Designing a nanobody against a Bacteroidota response regulatory domain

The surface this nanobody covers is a stretch of helix, strand and loop on a response regulatory domain-containing protein from Bacteroidota. It mixes exposed backbone with hydrophobic and charged side chains. Every structure and binding effect described here is a computed prediction, not a measurement.

Target sequence: MKKILIVDDEPNIVMSLEYTFKKNNFEVFIARDGQEALDILKNQLPDIIILDVMMPMVDGYSTLEQIKQEPRLENCKVIFLSAKNKEKDIEKGLSLGANLYITKPFSLKKLVEQAQELLN

Starting nanobody sequence: QVQLVESGGGSAQPGGSLRLSCAVSGSLDGLVNAGWFRQAPGKQRELVARIYAADGRTNYADSVKGRFTISRDNGWNTVYLQSNSLKPEDSAVYYCNVWKSFDGGTIWRGYWGQGTQVTVSS

This is the structural model for those sequences.
């Protein structure tokens, strides 16, 4: 069973992602900010991390930088899911090592398809 | 989808040159740009050079301007980095990277090669 960590503080988005990925046979972990995500990652090795950029305390870019410093997480695929849609914001996320950058608003169906494609 | 394989790395003396190649296979639908990034031990991955598909414009890190040149063949089957006047500070693993955009720009996907080592003696 594939594992996904969803990192976002918007309840409607988290609920939709959790439902959809559970329906697609993922074990789902949820964090509401970057620090909670990093705490979960001490004990879990998700196959995919969906990461919001705009978060209090530890933002998505800083969270990804810390993830990339951990050799045990080297195979984790990272998807940014963010309202920041300027080319420079997208380029920053991809340059830090994210595999996908998806702007809000987004299609749940296309997000799941892209996530599954990363793991094929 | 897209697979990237780097070659042309190796050892060089200060002031020397290396030409890095990135073989690109798979669909180029949605291609936005190709680029070269590098990562030295204990440092973050950094952009070296980028070339855009739509207009051919380029962007270089300040540390390599005037010394490195990114290019590609007409079909984007190969992307090159001509690396001249090499310095010990250029030692790193060099990664080829391609970005594609889909769905009217709402989905961006990055593809990375496995990297090729460049070592410039001190």
């Amino acid at each position: 069973m594939k594992k996904i960590l969803i990192v976002d503080d918007e309840p409607n988005i988290v609920m939709s992602l959790e439902y959809t990925f559970k329906k697609n046979n993922f074990e789902v972990f949820i964090a509401r900010d970057g620090q909670e995500a990093l705490d979960i990652l001490k004990n879990q090795l998700p196959d995919i991390i969906i990461l919001d950029v705009m978060m209090p305390m530890v933002d998505g870019y800083s969270t990804l930088e810390q993830i990339k410093q951990e050799p045990r997480l080297e195979n984790c695929k990272v998807i940014f899911l963010s309202a920041k849609n300027k080319e420079k914001d997208i380029e920053k996320g991809l340059s830090l090592g994210a595999n996908l950058y998806i702007t809000k608003p987004f299609s749940l169906k296309k997000l799941v398809e892209q996530a599954q494609e990363l793991l094929n | 989808q897209v697979q990237l394989v780097e070659s042309g790395g190796g050892s060089a003396q200060p002031g020397g040159s290396l030409r890095l190649s990135c073989a690109v296979s798979g669909s180029l639908d949605g291609l936005v740009n190709a680029g070269w990034f590098r990562q030295a031990p204990g440092k973050q991955r950094e952009l070296v050079a980028r070339i855009y598909a739509a207009d051919g414009r380029t962007n270089y890190a300040d540390s390599v301007k005037g010394r490195f040149t990114i290019s590609r063949d007409n079909g984007w089957n190969t992307v090159y980095l001509q690396s001249n006047s090499l310095k010990p500070e250029d030692s790193a693993v060099y990664y080829c990277n391609v970005w594609k955009s889909f769905d009217g720009g709402t989905i961006w996907r990055g593809y990375w090669g496995q990297g090729t080592q460049v070592t410039v003696s001190s």

Residues are numbered sequentially along each chain, not by an antibody scheme. Each variant makes one edit to the current lead, the best design so far, and is compared with it.

1. Problem: Binder Gly110, in CDR3, forms a backbone hydrogen bond with target Asn99. Is the G110A variant predicted to be the better binder? Solution: Yes, it is predicted better and becomes the current lead. Alanine keeps the bond and also packs against Asn99, while binder Arg109 gains packing on target Glu117. The added methyl probably fills a small gap and may steady the loop.

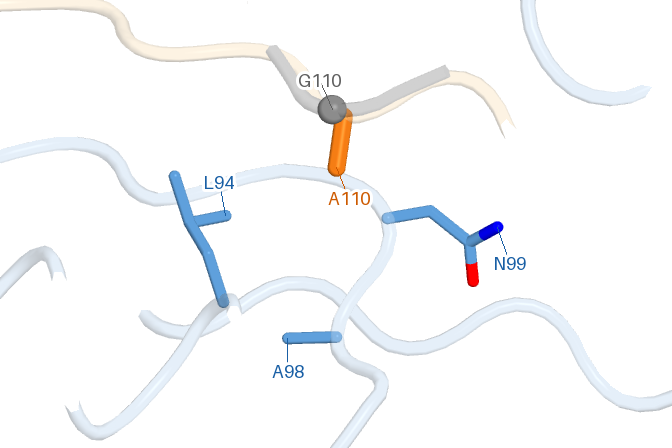
G110A near target Leu94, Ala98 and Asn99, with the old side chain gray, the new one orange and target residues blue. Throughout, dashed lines are the polar contacts of just the one model drawn; only those that persist from model to model count as bonds in the text.

2. Problem: Binder Trp108, in CDR3, rests on target Glu87, Ile90 and Leu94 and bonds backbone to backbone with Tyr101. Is W108I likely to hurt the interaction? Solution: Yes, it likely hurts. Isoleucine retains all but the Glu87 contact. Binder Arg57 gains a salt bridge to that glutamate, but binder Ile107 and Arg109 lose some packing. The broad tryptophan ring may help seat the whole loop.

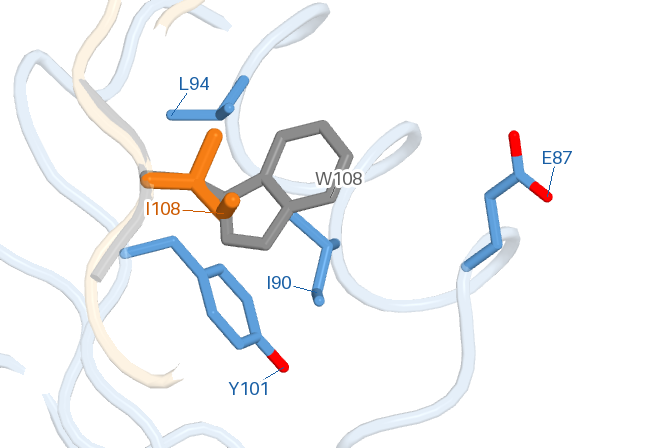
W108I beside target Glu87, Ile90, Leu94 and Tyr101.

3. Problem: Binder Arg109, in CDR3, packs on target Leu100, Glu117 and Leu118 and forms a salt bridge with Glu117. Does R109L hurt predicted binding? Solution: Yes, predicted binding falls. Leucine holds only Leu100, apparently lacking the reach and polar tip to engage the helix beyond.

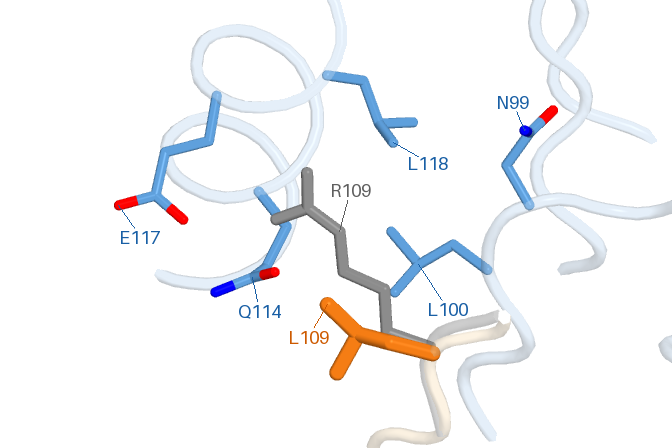
R109L with target Leu100, Glu117 and Leu118.

4. Problem: Binder Ile107, in CDR3, lies against target Ile102, Lys110 and Gln114. Is the I107Y variant predicted to bind better? Solution: No, it is predicted comparable, so isoleucine stays. Tyrosine keeps those partners and hydrogen-bonds to the backbone of target Ser107. Packing on target Lys110 passes from binder Asp103 to binder Phe102. The site seems to have room for a ring without rewarding it.

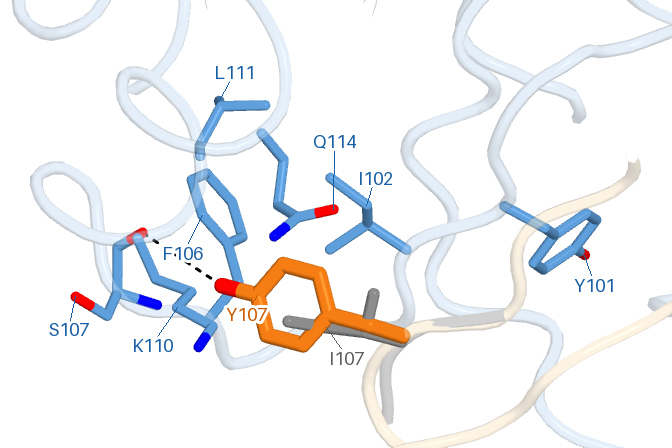
I107Y among target Ile102, Ser107, Lys110 and Gln114.

5. Problem: Binder Ala110 packs against target Asn99 and bonds to its backbone. Would A110R be expected to harm the interaction? Solution: Yes, the prediction is far worse. The complex cannot be modelled with confidence, so there are no reliable contacts to explain the drop. One possibility is that a long, charged side chain is poorly accommodated beside target Leu94.

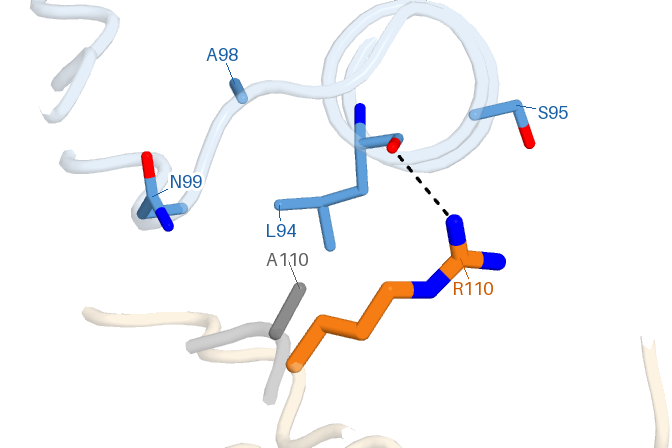
A110R in the region of target Leu94, Ser95, Ala98 and Asn99.

6. Problem: Binder Arg109 spans target Leu100, Glu117 and Leu118, pairing its charge with the glutamate. Does R109S weaken modelled binding? Solution: Yes, it is modelled as weaker. Serine only grazes target Leu94, Asn99 and Leu100, and binder Ile107 loses its packing on target Lys110. Polarity without length appears to be insufficient here.

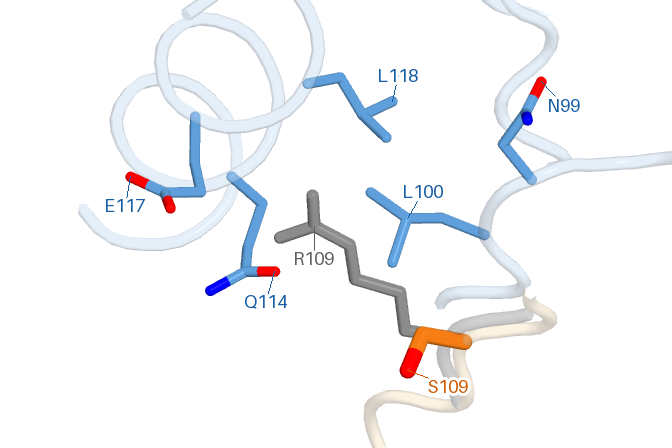
R109S near target Asn99, Leu100 and Glu117.

7. Problem: Binder Trp99, in CDR3, covers target Glu91, Leu94 and Ser95. Is the W99R variant predicted to be the better binder? Solution: No, it is predicted worse. Arginine forms a salt bridge with Glu91 and still packs on Leu94. However, binder Arg50 already pairs with that glutamate, so another positive charge may cost more to bury than it returns.

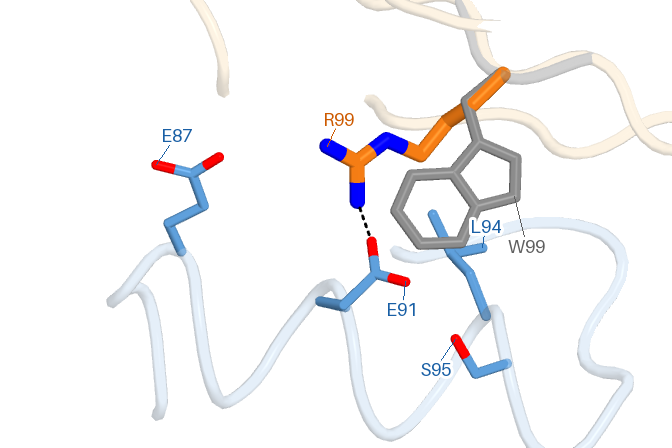
W99R facing target Glu91, Leu94 and Ser95.

8. Problem: Binder Trp99 again starts against target Glu91, Leu94 and Ser95. Is W99I likely to hurt the interaction? Solution: No, it should help, and this variant becomes the current lead. Isoleucine packs only on Leu94, and binder Trp108 and Arg109 lose some packing. Target Glu91, though, gains a hydrogen bond from binder Asn33 and packing from binder Tyr52. Removing the bulky ring probably lets these residues close in.

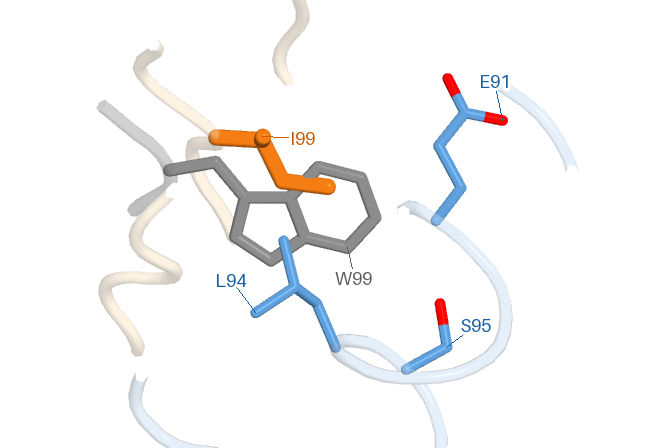
W99I alongside target Glu91, Leu94 and Ser95.

9. Problem: Binder Ile99 packs on target Leu94. Does I99M hurt predicted binding? Solution: No, it helps in the prediction, and the current lead now carries Met99 with Ala110. Methionine reaches both target Glu91 and Leu94, and binder Trp108 regains its contact with Leu94. A flexible, unbranched side chain seems to fill this space without crowding its neighbours.

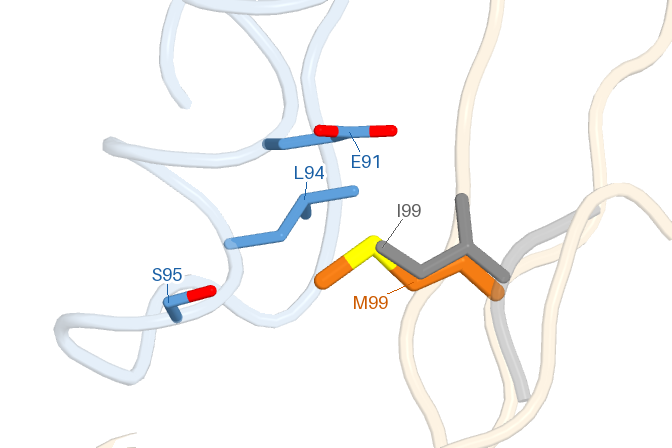
I99M next to target Glu91, Leu94 and Ser95.

10. Problem: In the current lead, binder Arg109 packs on target Leu100 and forms a salt bridge with Glu117. Is the R109Y variant predicted to bind better? Solution: No, it is predicted comparable, and arginine stays. Tyrosine packs on target Leu100 and Gln114 and hydrogen-bonds to Gln114, while binder Thr106 and Ile107 give up some contact. Unlike leucine and serine, it reaches a polar partner on the helix, which may make up for the salt bridge.

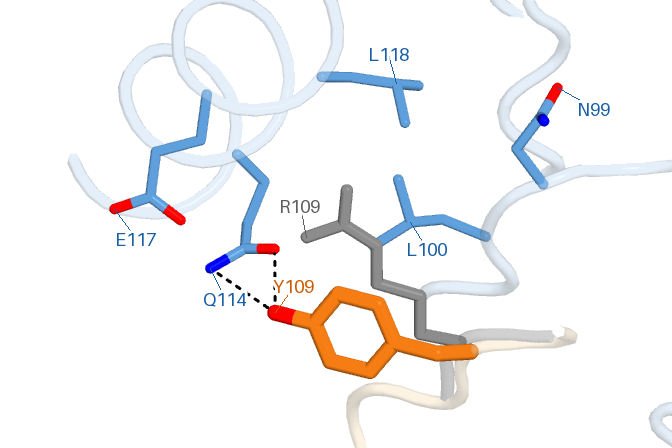
R109Y with target Leu100, Gln114 and Glu117.

11. Problem: Binder Tyr52, in CDR2, packs on target Glu91 and hydrogen-bonds to it. Is Y52M likely to harm the interaction? Solution: Yes, it likely does. Methionine merely brushes target Glu87 and Glu91, and binder Ile107 loses its packing on target Lys110. Ring and hydroxyl disappear together, so this variant cannot show which matters.

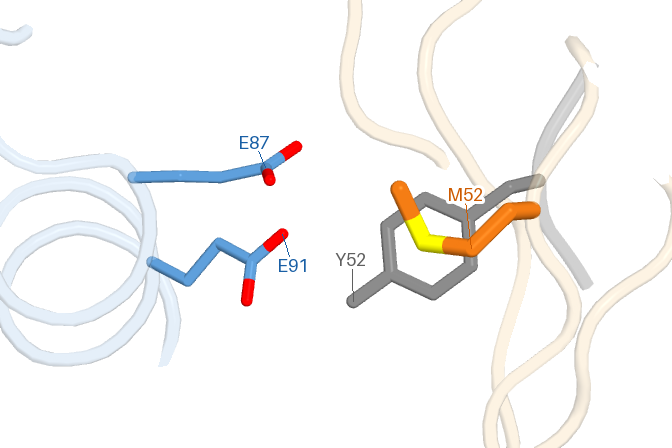
Y52M near target Glu87 and Glu91.

12. Problem: Binder Ala110 now packs on target Leu94 and keeps its backbone bond with Asn99. Does A110Y hurt computed binding? Solution: No, computed binding is essentially unchanged, and alanine stays. Tyrosine packs on target Leu94 and Ser95 and hydrogen-bonds to Ser95. These gains seem to offset the loss of the Asn99 bond, the salt bridge from binder Arg109, and some packing by binder Ile107 and Trp108. Size alone may therefore not explain the arginine result here, although that variant still had tryptophan at binder position 99.

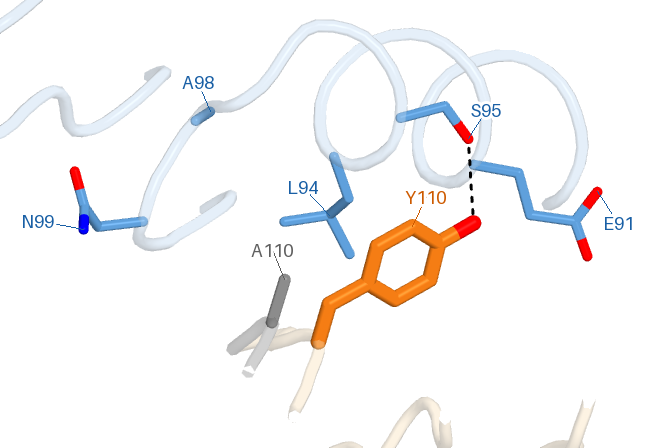
A110Y beside target Leu94, Ser95 and Asn99.

13. Problem: Binder Thr106, in CDR3, hydrogen-bonds through its backbone to target Thr103. Is the T106M variant predicted to be the better binder? Solution: No, it is predicted comparable and is not kept. Methionine preserves the same bonding, probably because that bonding does not involve the binder's side chain.

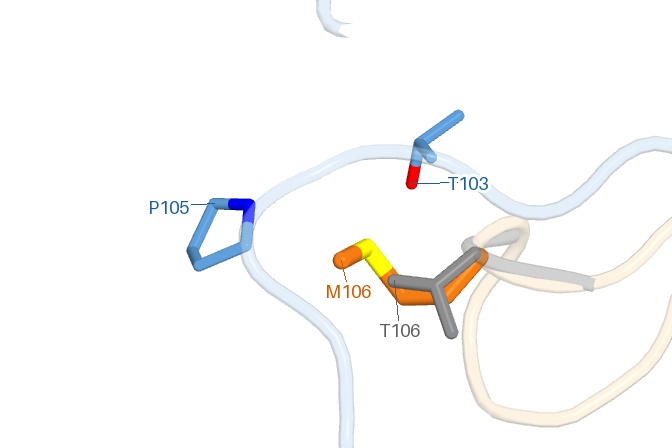
T106M near target Thr103 and Pro105.

14. Problem: Binder Tyr52 offers target Glu91 both packing and a hydrogen bond. Would Y52F be expected to hurt the interaction? Solution: Yes, it is expected to hurt. Phenylalanine still packs on Glu91 but cannot make the bond. Because only the hydroxyl is removed, this points to its bond with the carboxylate as an important part of tyrosine's contribution.

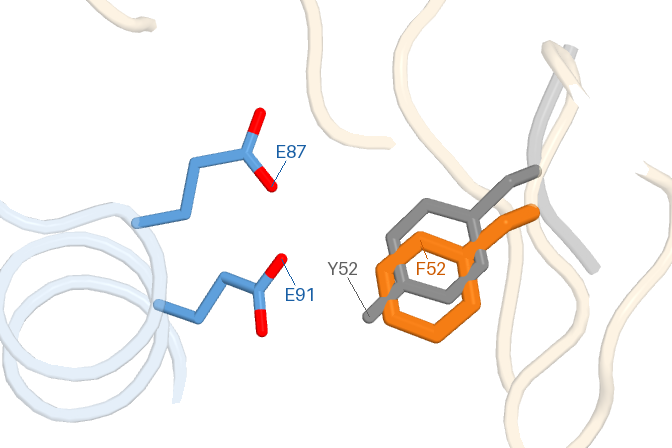
Y52F facing target Glu87 and Glu91.

15. Problem: Binder Arg50, in CDR2, packs on target Glu91, forms a salt bridge with it and hydrogen-bonds to Ser95. Does R50N weaken predicted binding? Solution: Yes, the prediction is worse. Asparagine makes no lasting contact with the target. Binder Asn33 also loses its bond to Glu91, although binder Trp108 gains packing there. Arginine's length and charge probably hold this polar network together.

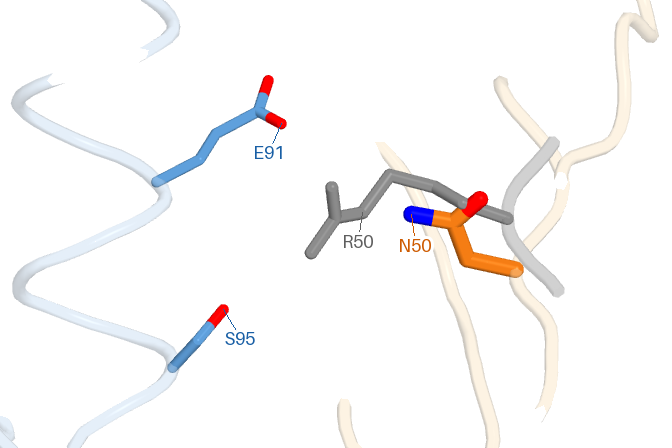
R50N with target Glu91 and Ser95.

16. Problem: The backbone of binder Thr106 bonds to target Thr103. Is the T106S variant predicted to bind better? Solution: No, it is predicted about the same, and threonine stays. Serine keeps the bonding just as methionine does, suggesting that the side chain matters little here.

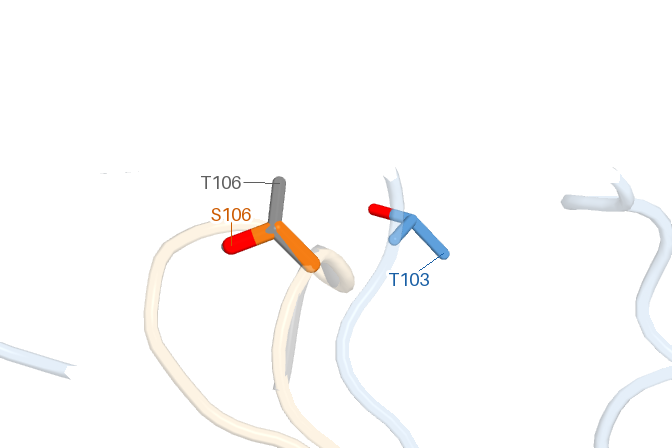
T106S beside target Thr103.

The best design overall is variant 9, which differs from the start by W99M+G110A. It is predicted to bind far better than the starting nanobody, and its interface is modelled with confidence.

Final nanobody sequence: QVQLVESGGGSAQPGGSLRLSCAVSGSLDGLVNAGWFRQAPGKQRELVARIYAADGRTNYADSVKGRFTISRDNGWNTVYLQSNSLKPEDSAVYYCNVMKSFDGGTIWRAYWGQGTQVTVSS

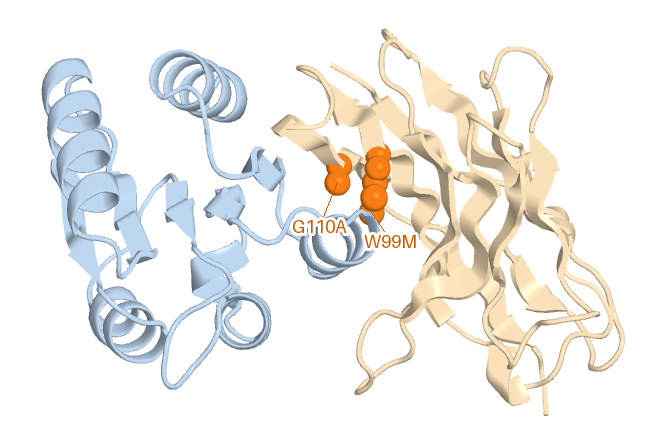
The final complex, with the target pale blue, the binder pale orange and the side chains changed by W99M+G110A as orange spheres.

The predictions favor a binder that surrounds target Glu91 with polar partners: a long, positive arginine at binder position 50 and a hydroxyl-bearing tyrosine at 52, joined by binder Asn33. For the helix face around target Ile90 and Leu94, they favor a broad tryptophan at binder 108, a flexible methionine at 99 and a compact alanine at 110, where tyrosine does about as well.

They also favor CDR3 lying along the target's strand, with backbone bonds from binder 106, 108 and 110 to target Thr103, Tyr101 and Asn99. Binder 106 accepts varied side chains, and 107 takes isoleucine or tyrosine against target Ile102, Lys110 and Gln114. Binder 109 does best with a long, polar-tipped side chain that crosses target Leu100 to reach Glu117 or Gln114.

The predictions disfavor arginine at binder 99 and especially at 110, replacing the tryptophan at 108 with isoleucine, shortening the side chain at 50 or 109, and removing the hydroxyl at 52.